Designing a nanobody against a Microbispora DksA/TraR C4-type zinc finger protein

Target sequence: MAEIRSPRLLMEECRRYTTQLSELRMLLEERLHAARAELDRLRDPYDTYDVAPSAARTRPSAARVRQARLDVAAIEAALERMDRGLYGTCTRCEAFLPLDRLRLAPHVQQCASCAGETRLTA

Starting nanobody: EVQLLESGGGEVQPGGSLRLSCAASGFTFTTVAMSWYRQAPGKQREWVSVIFLGGPTYYAESVKGRFTISRDNAKNTLYLQMSSLRAEDTAVYYCVRIAFDVRSSDNVIYLYWGQGTLVTVKP

This is the structural model for those sequences.
Amino acid sequence: MAEIRSPRLLMEECRRYTTQLSELRMLLEERLHAARAELDRLRDPYDTYDVAPSAARTRPSAARVRQARLDVAAIEAALERMDRGLYGTCTRCEAFLPLDRLRLAPHVQQCASCAGETRLTA
Amino acid sequence: EVQLLESGGGEVQPGGSLRLSCAASGFTFTTVAMSWYRQAPGKQREWVSVIFLGGPTYYAESVKGRFTISRDNAKNTLYLQMSSLRAEDTAVYYCVRIAFDVRSSDNVIYLYWGQGTLVTVKP
């Protein structure tokens, strides 16, 4: 974006950010729908897609169900932060997250430094 | 309900410094940017500076190099550090939150204005 020198150029830049955030919300909502469907599929012991009478349905492990729940929760938290105007900031250090990073991974809540530190200590 | 509460205004000698603060609360819509505007006596309100989501900052030419906008996201507080103040900087300074409803199908942008804080640079 060229240098902002007027109220008109300021509002044009604001509209570009608005479009990017709307796209991120749509992406998060699509991913939430998919993640909820996956969780529902894992918790349904009587999936009817298999017509064989002797189909041995292996119950998903507790770890798989737990991970699916965590996936849903992460997306829900990102949407809640967006509704509160906090989306795009690190939950640990409060630094801004670059929009380029959010476009690749819209549910991310920590900067690269805090996310690496958190993983190493977990 | 959105509230913006400015503070830090006052009298200062030319060449002096002040730091304005704006505490923000009550989020209804998604914030795109936070901005400072000012209005000198008898003049129209003019844009001063903006900080966007993601961190980029921009300044009006008249304040570039002298003013610094910043935001403390943990305290939800916007700042304007003013230095090398001149008589022409005398104005009421307004904190502005620029937001939109990310859930709406239109892209209507809303501006939420504070009540302002007076900065007087004595001649």

The site combines a helical stretch of the target, running from Pro7 to Arg25, with its N-terminal tail and a neighbouring region that includes Met82, Phe96, Leu99 and Leu102. Both chains are numbered sequentially. All structures and outcomes here come from computation, not experiment. Each mutant of the binder is built on and compared with the reference, the best design so far, which is initially the starting nanobody.

1. Problem: Should we worry that T30D in CDR1 might wreck binding? Solution: Yes, binding is predicted to worsen greatly. The binder's Thr30 hydrogen-bonds to the backbone of target Met82, whereas the mutant cannot be placed reliably. Aspartate adds a charge and lacks threonine's hydroxyl donor, so it probably cannot keep that bond.

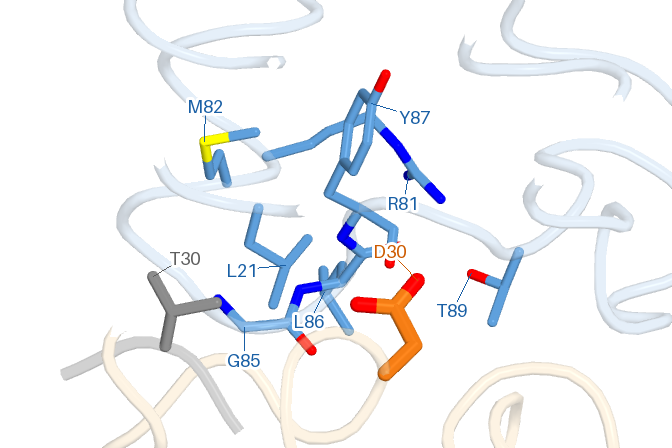
T30D overlaid on the reference pose near target Met82 and Tyr87, with the old side chain gray, the new one orange and target residues blue. In every panel, a dashed line is a polar contact in that particular model; the text follows the consensus of the predictions, so the two can differ.

2. Problem: Suppose CDR3 carries F100W. Does the nanobody become a poorer binder? Solution: Yes, a poorer one is predicted. Binder Phe100 rests against target Thr18 and Leu21, and with tryptophan no convincing pose emerges. The larger ring system may not fit against this part of the helix.

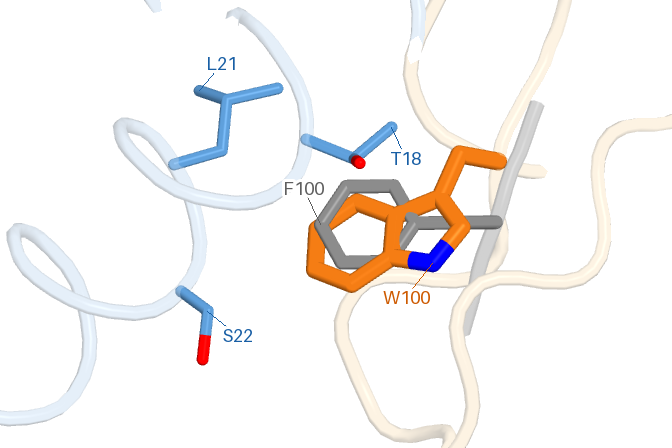
F100W beside target Thr18, Leu21 and Ser22.

3. Problem: You are deciding whether to order the CDR1 mutant F27M. Does it bind better or worse than the reference? Solution: Neither; predicted binding is about the same, so the reference stays. Binder Phe27 only grazes target Arg84, and methionine makes no lasting contact, suggesting a peripheral position. Binder Phe100 also loses touch with target Leu21, at no evident cost.

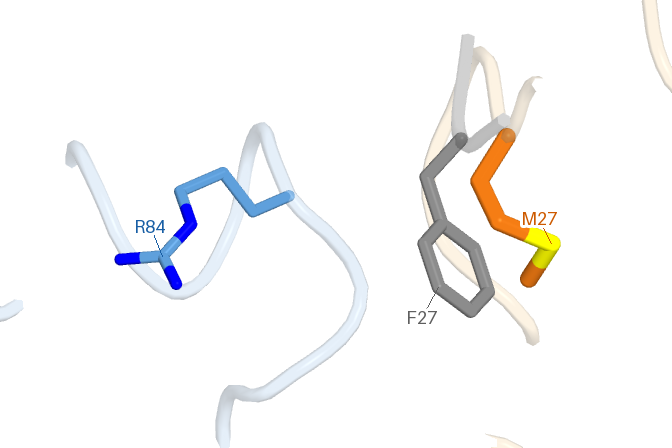
F27M near target Arg84.

4. Problem: Hypothetically, do T28N, G54F and I109L, one in each CDR, make binding worse or better? Solution: Neither, in the model, and none is kept. Binder Gly54 skims target Phe96 and Leu97, while phenylalanine there reaches target Tyr17, Leu99 and Leu102. Binder residue 109 keeps target Met11 and Cys14 but loses Arg15, and binder residue 28 shifts a glancing contact from target Asp83 to Arg84. Binder Asn107 gains a hydrogen bond to target Thr18. Gains and losses may cancel.

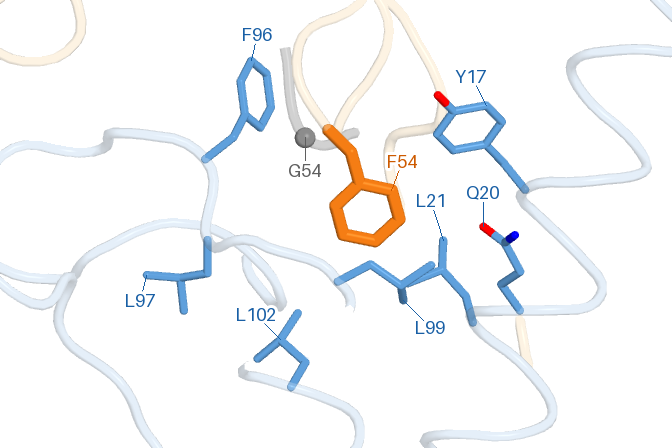
G54F among target Tyr17, Phe96, Leu99 and Leu102.

5. Problem: Categorise F100Q as affinity-enhancing, affinity-reducing or affinity-neutral. Solution: It is predicted to be strongly affinity-reducing. A flexible polar amide replaces the ring lying on target Thr18 and Leu21, and the pose becomes uncertain. Together with F100W, this suggests that the position needs both hydrophobicity and a particular size.

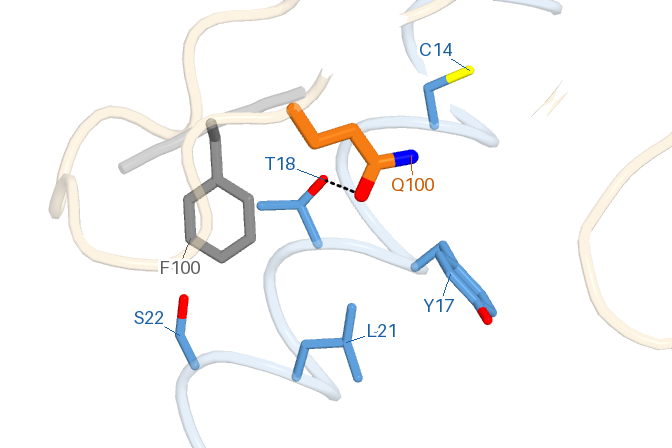
F100Q beside target Tyr17, Thr18 and Leu21.

6. Problem: Is there reason to fear that G54F with L111A harms binding? Solution: Yes, binding is expected to weaken, and no dependable complex is found. Leu111 in CDR3 covers target Met11, which alanine may be too short to reach. That loss could outweigh any packing added by binder Phe54, although the two mutations are not tested separately.

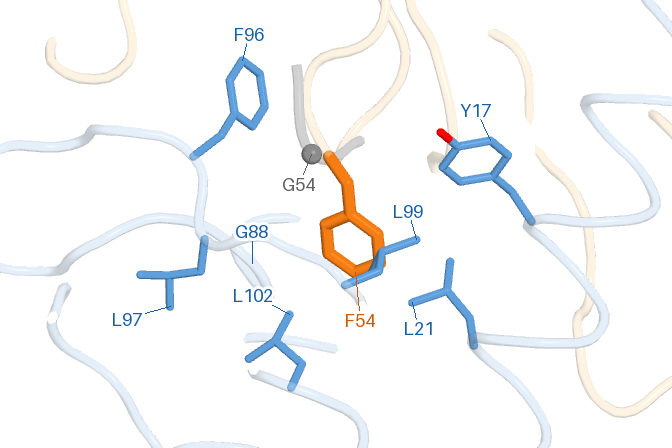
G54F overlaid on the reference pose near target Tyr17, Leu99 and Leu102.

7. Problem: Suppose T28N, G54F and V102I are all present. Is this a poorer binder? Solution: No, it is predicted to be a better one, and it becomes the reference. Binder Phe54 again meets target Tyr17, Leu99 and Leu102. In CDR3, Ile102 keeps valine's contacts with target Arg25 and Met82 and adds Leu21, while binder Asn28 has no steady partner. Wider hydrophobic coverage plausibly helps. This mutant differs from mutant 4 at both 102 and 109, so V102I cannot take sole credit.

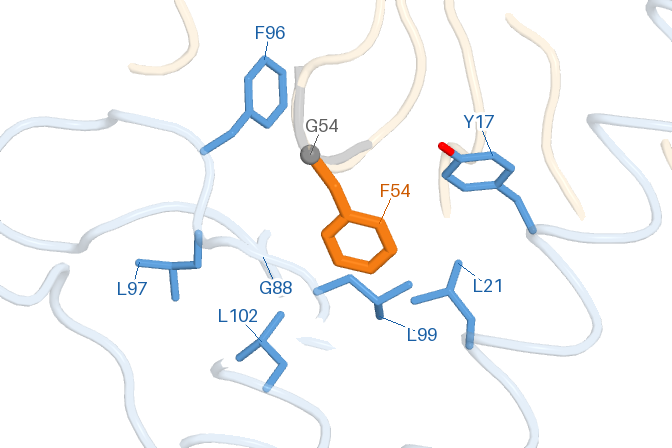
G54F with target Tyr17, Leu21, Leu99 and Leu102.

8. Problem: Before ordering the CDR2 mutant L53K, should you expect better or worse binding than the reference? Solution: Worse; computed binding drops sharply. Binder Leu53 lies against target Leu21 and Phe96, and the mutant has no trustworthy pose. Burying lysine's charge between these nonpolar side chains is probably costly.

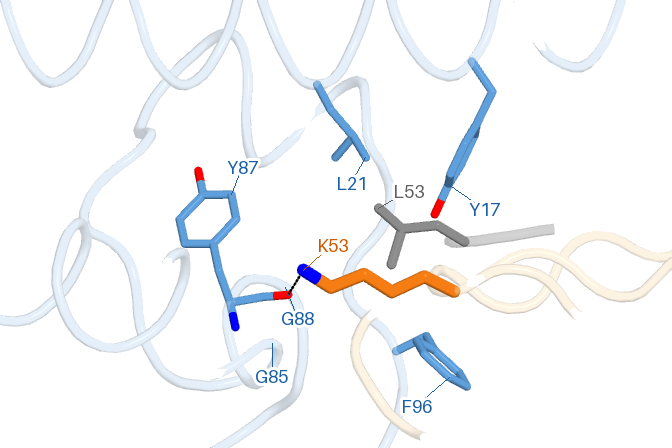
L53K near target Tyr17, Leu21 and Phe96.

9. Problem: Would V32Y and A33L in CDR1, together with G55N in CDR2, make binding worse or better? Solution: Much worse, by prediction, with no clear docking arrangement. Binder Val32 sits against target Tyr17 and Thr18, while binder Ala33 and Gly55 brush target Cys14 and Phe96, respectively. All three replacements add bulk, so crowding is plausible, but no single mutation can be blamed.

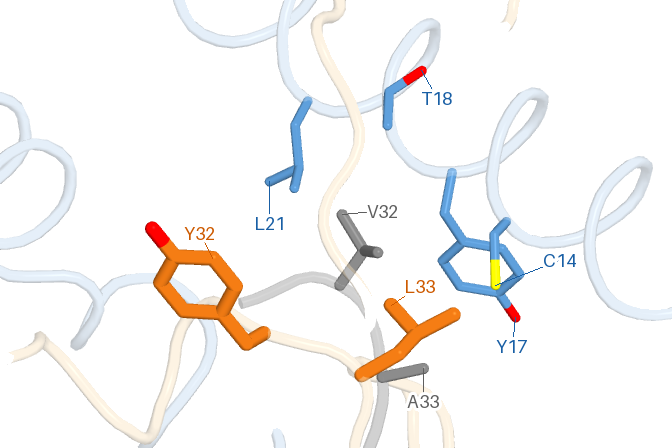
V32Y and A33L overlaid on the reference pose beside target Cys14, Tyr17 and Thr18.

10. Problem: Is V32I affinity-enhancing, affinity-reducing or affinity-neutral? Solution: It is affinity-enhancing in the model and is carried forward. Isoleucine keeps target Tyr17 and Thr18 and also reaches Cys14, suggesting that one extra carbon fills a small gap. Elsewhere, binder Thr30 trades its hydrogen bond to target Met82 for contact with Leu21, binder Ile102 gains target Ser22, and binder Leu53 leaves target Phe96.

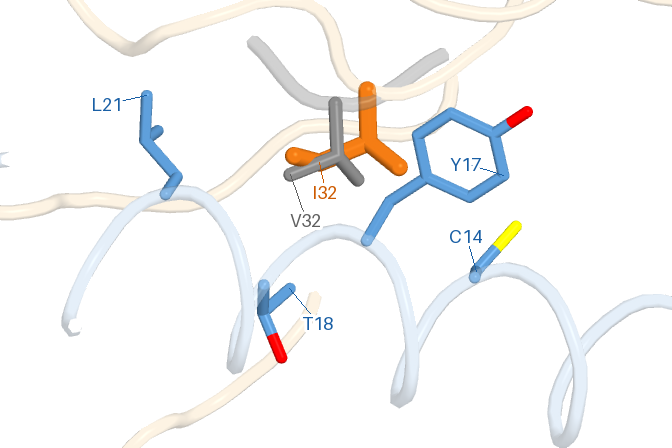
V32I beside target Cys14, Tyr17 and Thr18.

11. Problem: Should the pairing of F54I and I102T worry us? Solution: Yes, predicted binding is far weaker and the placement is unreliable. In the reference, binder Phe54 touches target Tyr17, Gly88, Leu99 and Leu102, and binder Ile102 touches target Leu21, Ser22, Arg25 and Met82. Isoleucine lacks the ring's reach, and threonine is smaller and more polar than the residue it replaces, so either patch may suffer.

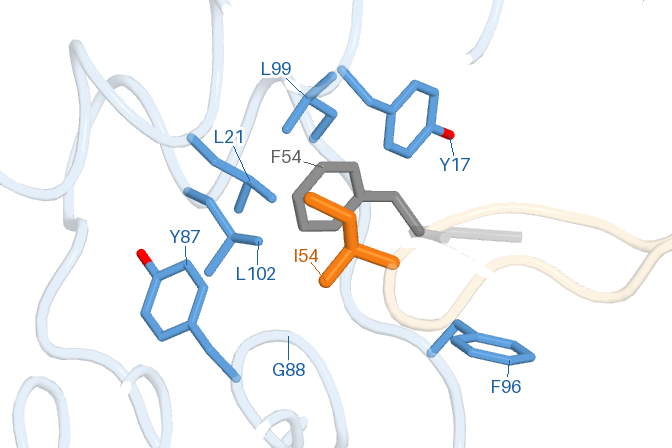
F54I among target Tyr17, Gly88, Leu99 and Leu102.

12. Problem: Imagine T57I in CDR2 alongside I109L in CDR3. Does the binder become poorer? Solution: No, it is modelled as better, and both mutations join the reference. Binder residue 57 has no steady target contact before or after, and binder Leu109 meets the same target residues as isoleucine: Met11, Cys14, Arg15 and Thr18. These contacts do not explain the gain. Farther away, framework Tyr37 gains hydrogen bonds to the backbone of target Ile4 and Ser6, and framework Glu61 no longer sits near the like-charged target Glu3. Those shifts may help, despite lost packing between binder Val50 and target Leu10 and between binder Phe54 and target Gly88.

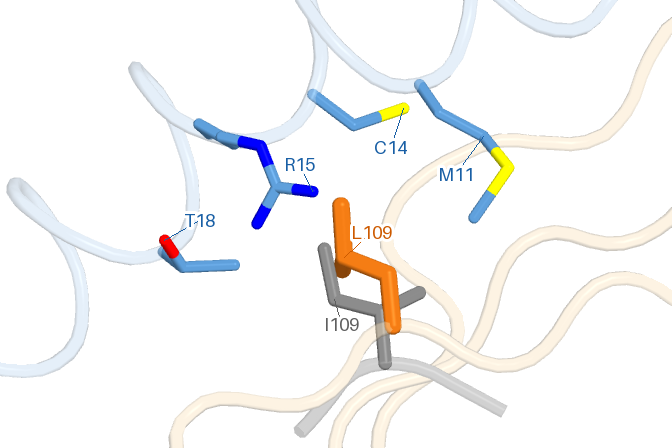
I109L beside target Met11, Cys14, Arg15 and Thr18.

13. Problem: You are considering an order for F54P with I102L. Does it bind better or worse than the reference? Solution: Far worse, according to the prediction, which yields no credible pose. Proline constrains the CDR2 backbone and removes the ring that now contacts target Tyr17, Leu24, Leu99 and Leu102. Leucine at binder position 102 alters the branching against target Leu21, Ser22, Arg25 and Met82. Either mutation could be responsible.

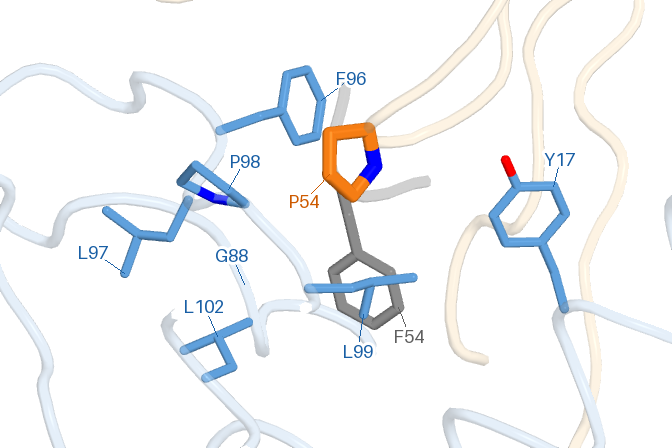
F54P near target Tyr17, Leu99 and Leu102.

14. Problem: Would N28T, which restores the starting residue, make binding worse or better? Solution: Much worse, as computed. Binder Asn28 now rests against target Arg84, whereas threonine finds no steady contact. Binder Tyr37 also loses its hydrogen bonds to the target's tail, although binder Trp47 and Val50 gain target Leu10 and binder Tyr58 gains target Ile4. This single mutation shows that Asn28 matters in the current model, perhaps by influencing how the whole nanobody sits.

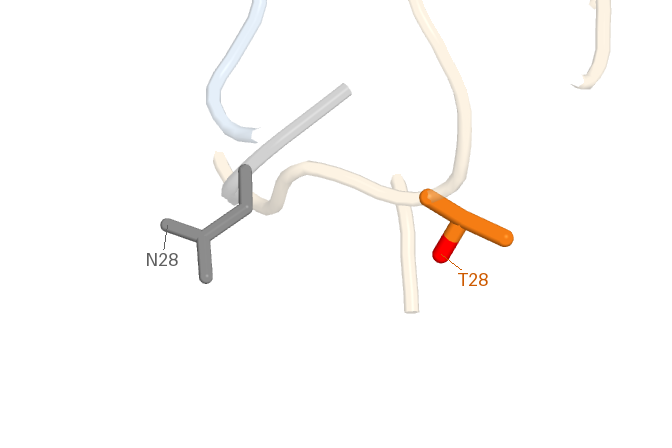
N28T, with the reference binder overlaid on the mutant's pose.

15. Problem: Classify the CDR2 combination F52N, F54S and G55W: does it enhance affinity, reduce it or leave it alone? Solution: It greatly reduces predicted affinity and leaves the pose unresolved. Binder Phe52 spans target Ile4, Leu10, Glu13, Cys14 and Tyr17, and binder Phe54 covers the adjoining leucine-rich patch. Smaller polar residues probably forfeit much of that packing, while tryptophan may crowd target Phe96. Their separate effects are unknown.

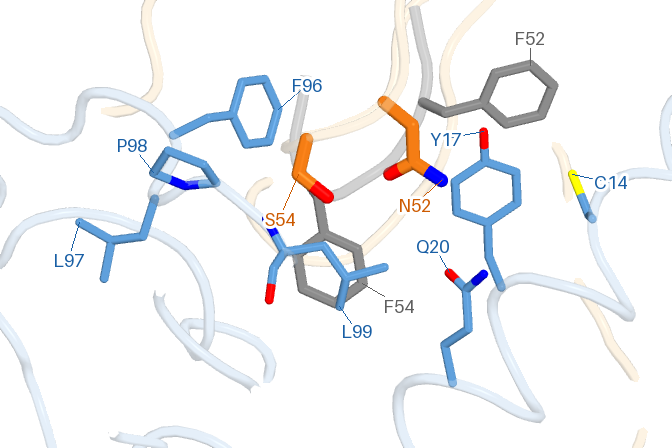
F52N and F54S overlaid on the reference pose near target Cys14, Tyr17 and Leu99.

The best design is mutant 12, which carries T28N, V32I, G54F, T57I, V102I and I109L. It is predicted to bind far better than the starting nanobody, with a confidently modelled interface.

Final sequence: EVQLLESGGGEVQPGGSLRLSCAASGFNFTTIAMSWYRQAPGKQREWVSVIFLFGPIYYAESVKGRFTISRDNAKNTLYLQMSSLRAEDTAVYYCVRIAFDIRSSDNVLYLYWGQGTLVTVKP

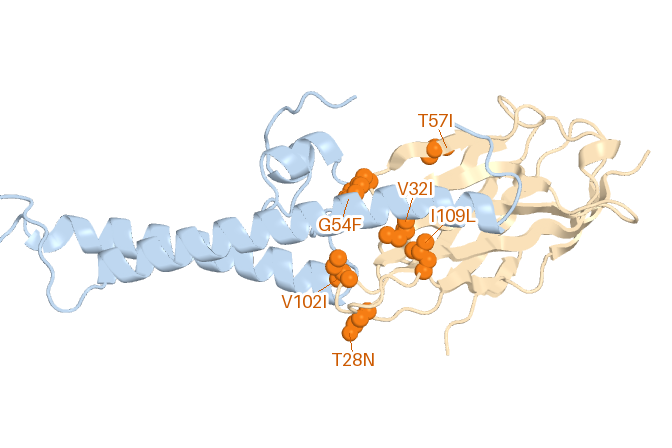
The final complex, with the target pale blue, the binder pale orange and side chains that differ from the start as orange spheres.

The predictions favor a closely fitted hydrophobic surface along the target's helix. On the binder, that means phenylalanines at 52, 54 and 100, with Phe54 extending to target Leu99 and Leu102, and aliphatic side chains at 32, 53, 98, 102, 109 and 111. Isoleucine is preferred to valine at 32, whereas support for Phe54, Ile57, Ile102 and Leu109 comes only from combinations. Around this core, the models favor binder Asn28 beside target Arg84 and hydrogen bonds from binder Tyr37 to the target's tail. They disfavor charge at binder positions 30 and 53, as tried with aspartate and lysine, and a larger ring or polar amide at 100. Combinations that add substantial bulk at 32, 33 and 55, shorten Leu111 or remove the rings at 52 and 54 are also predicted to weaken binding.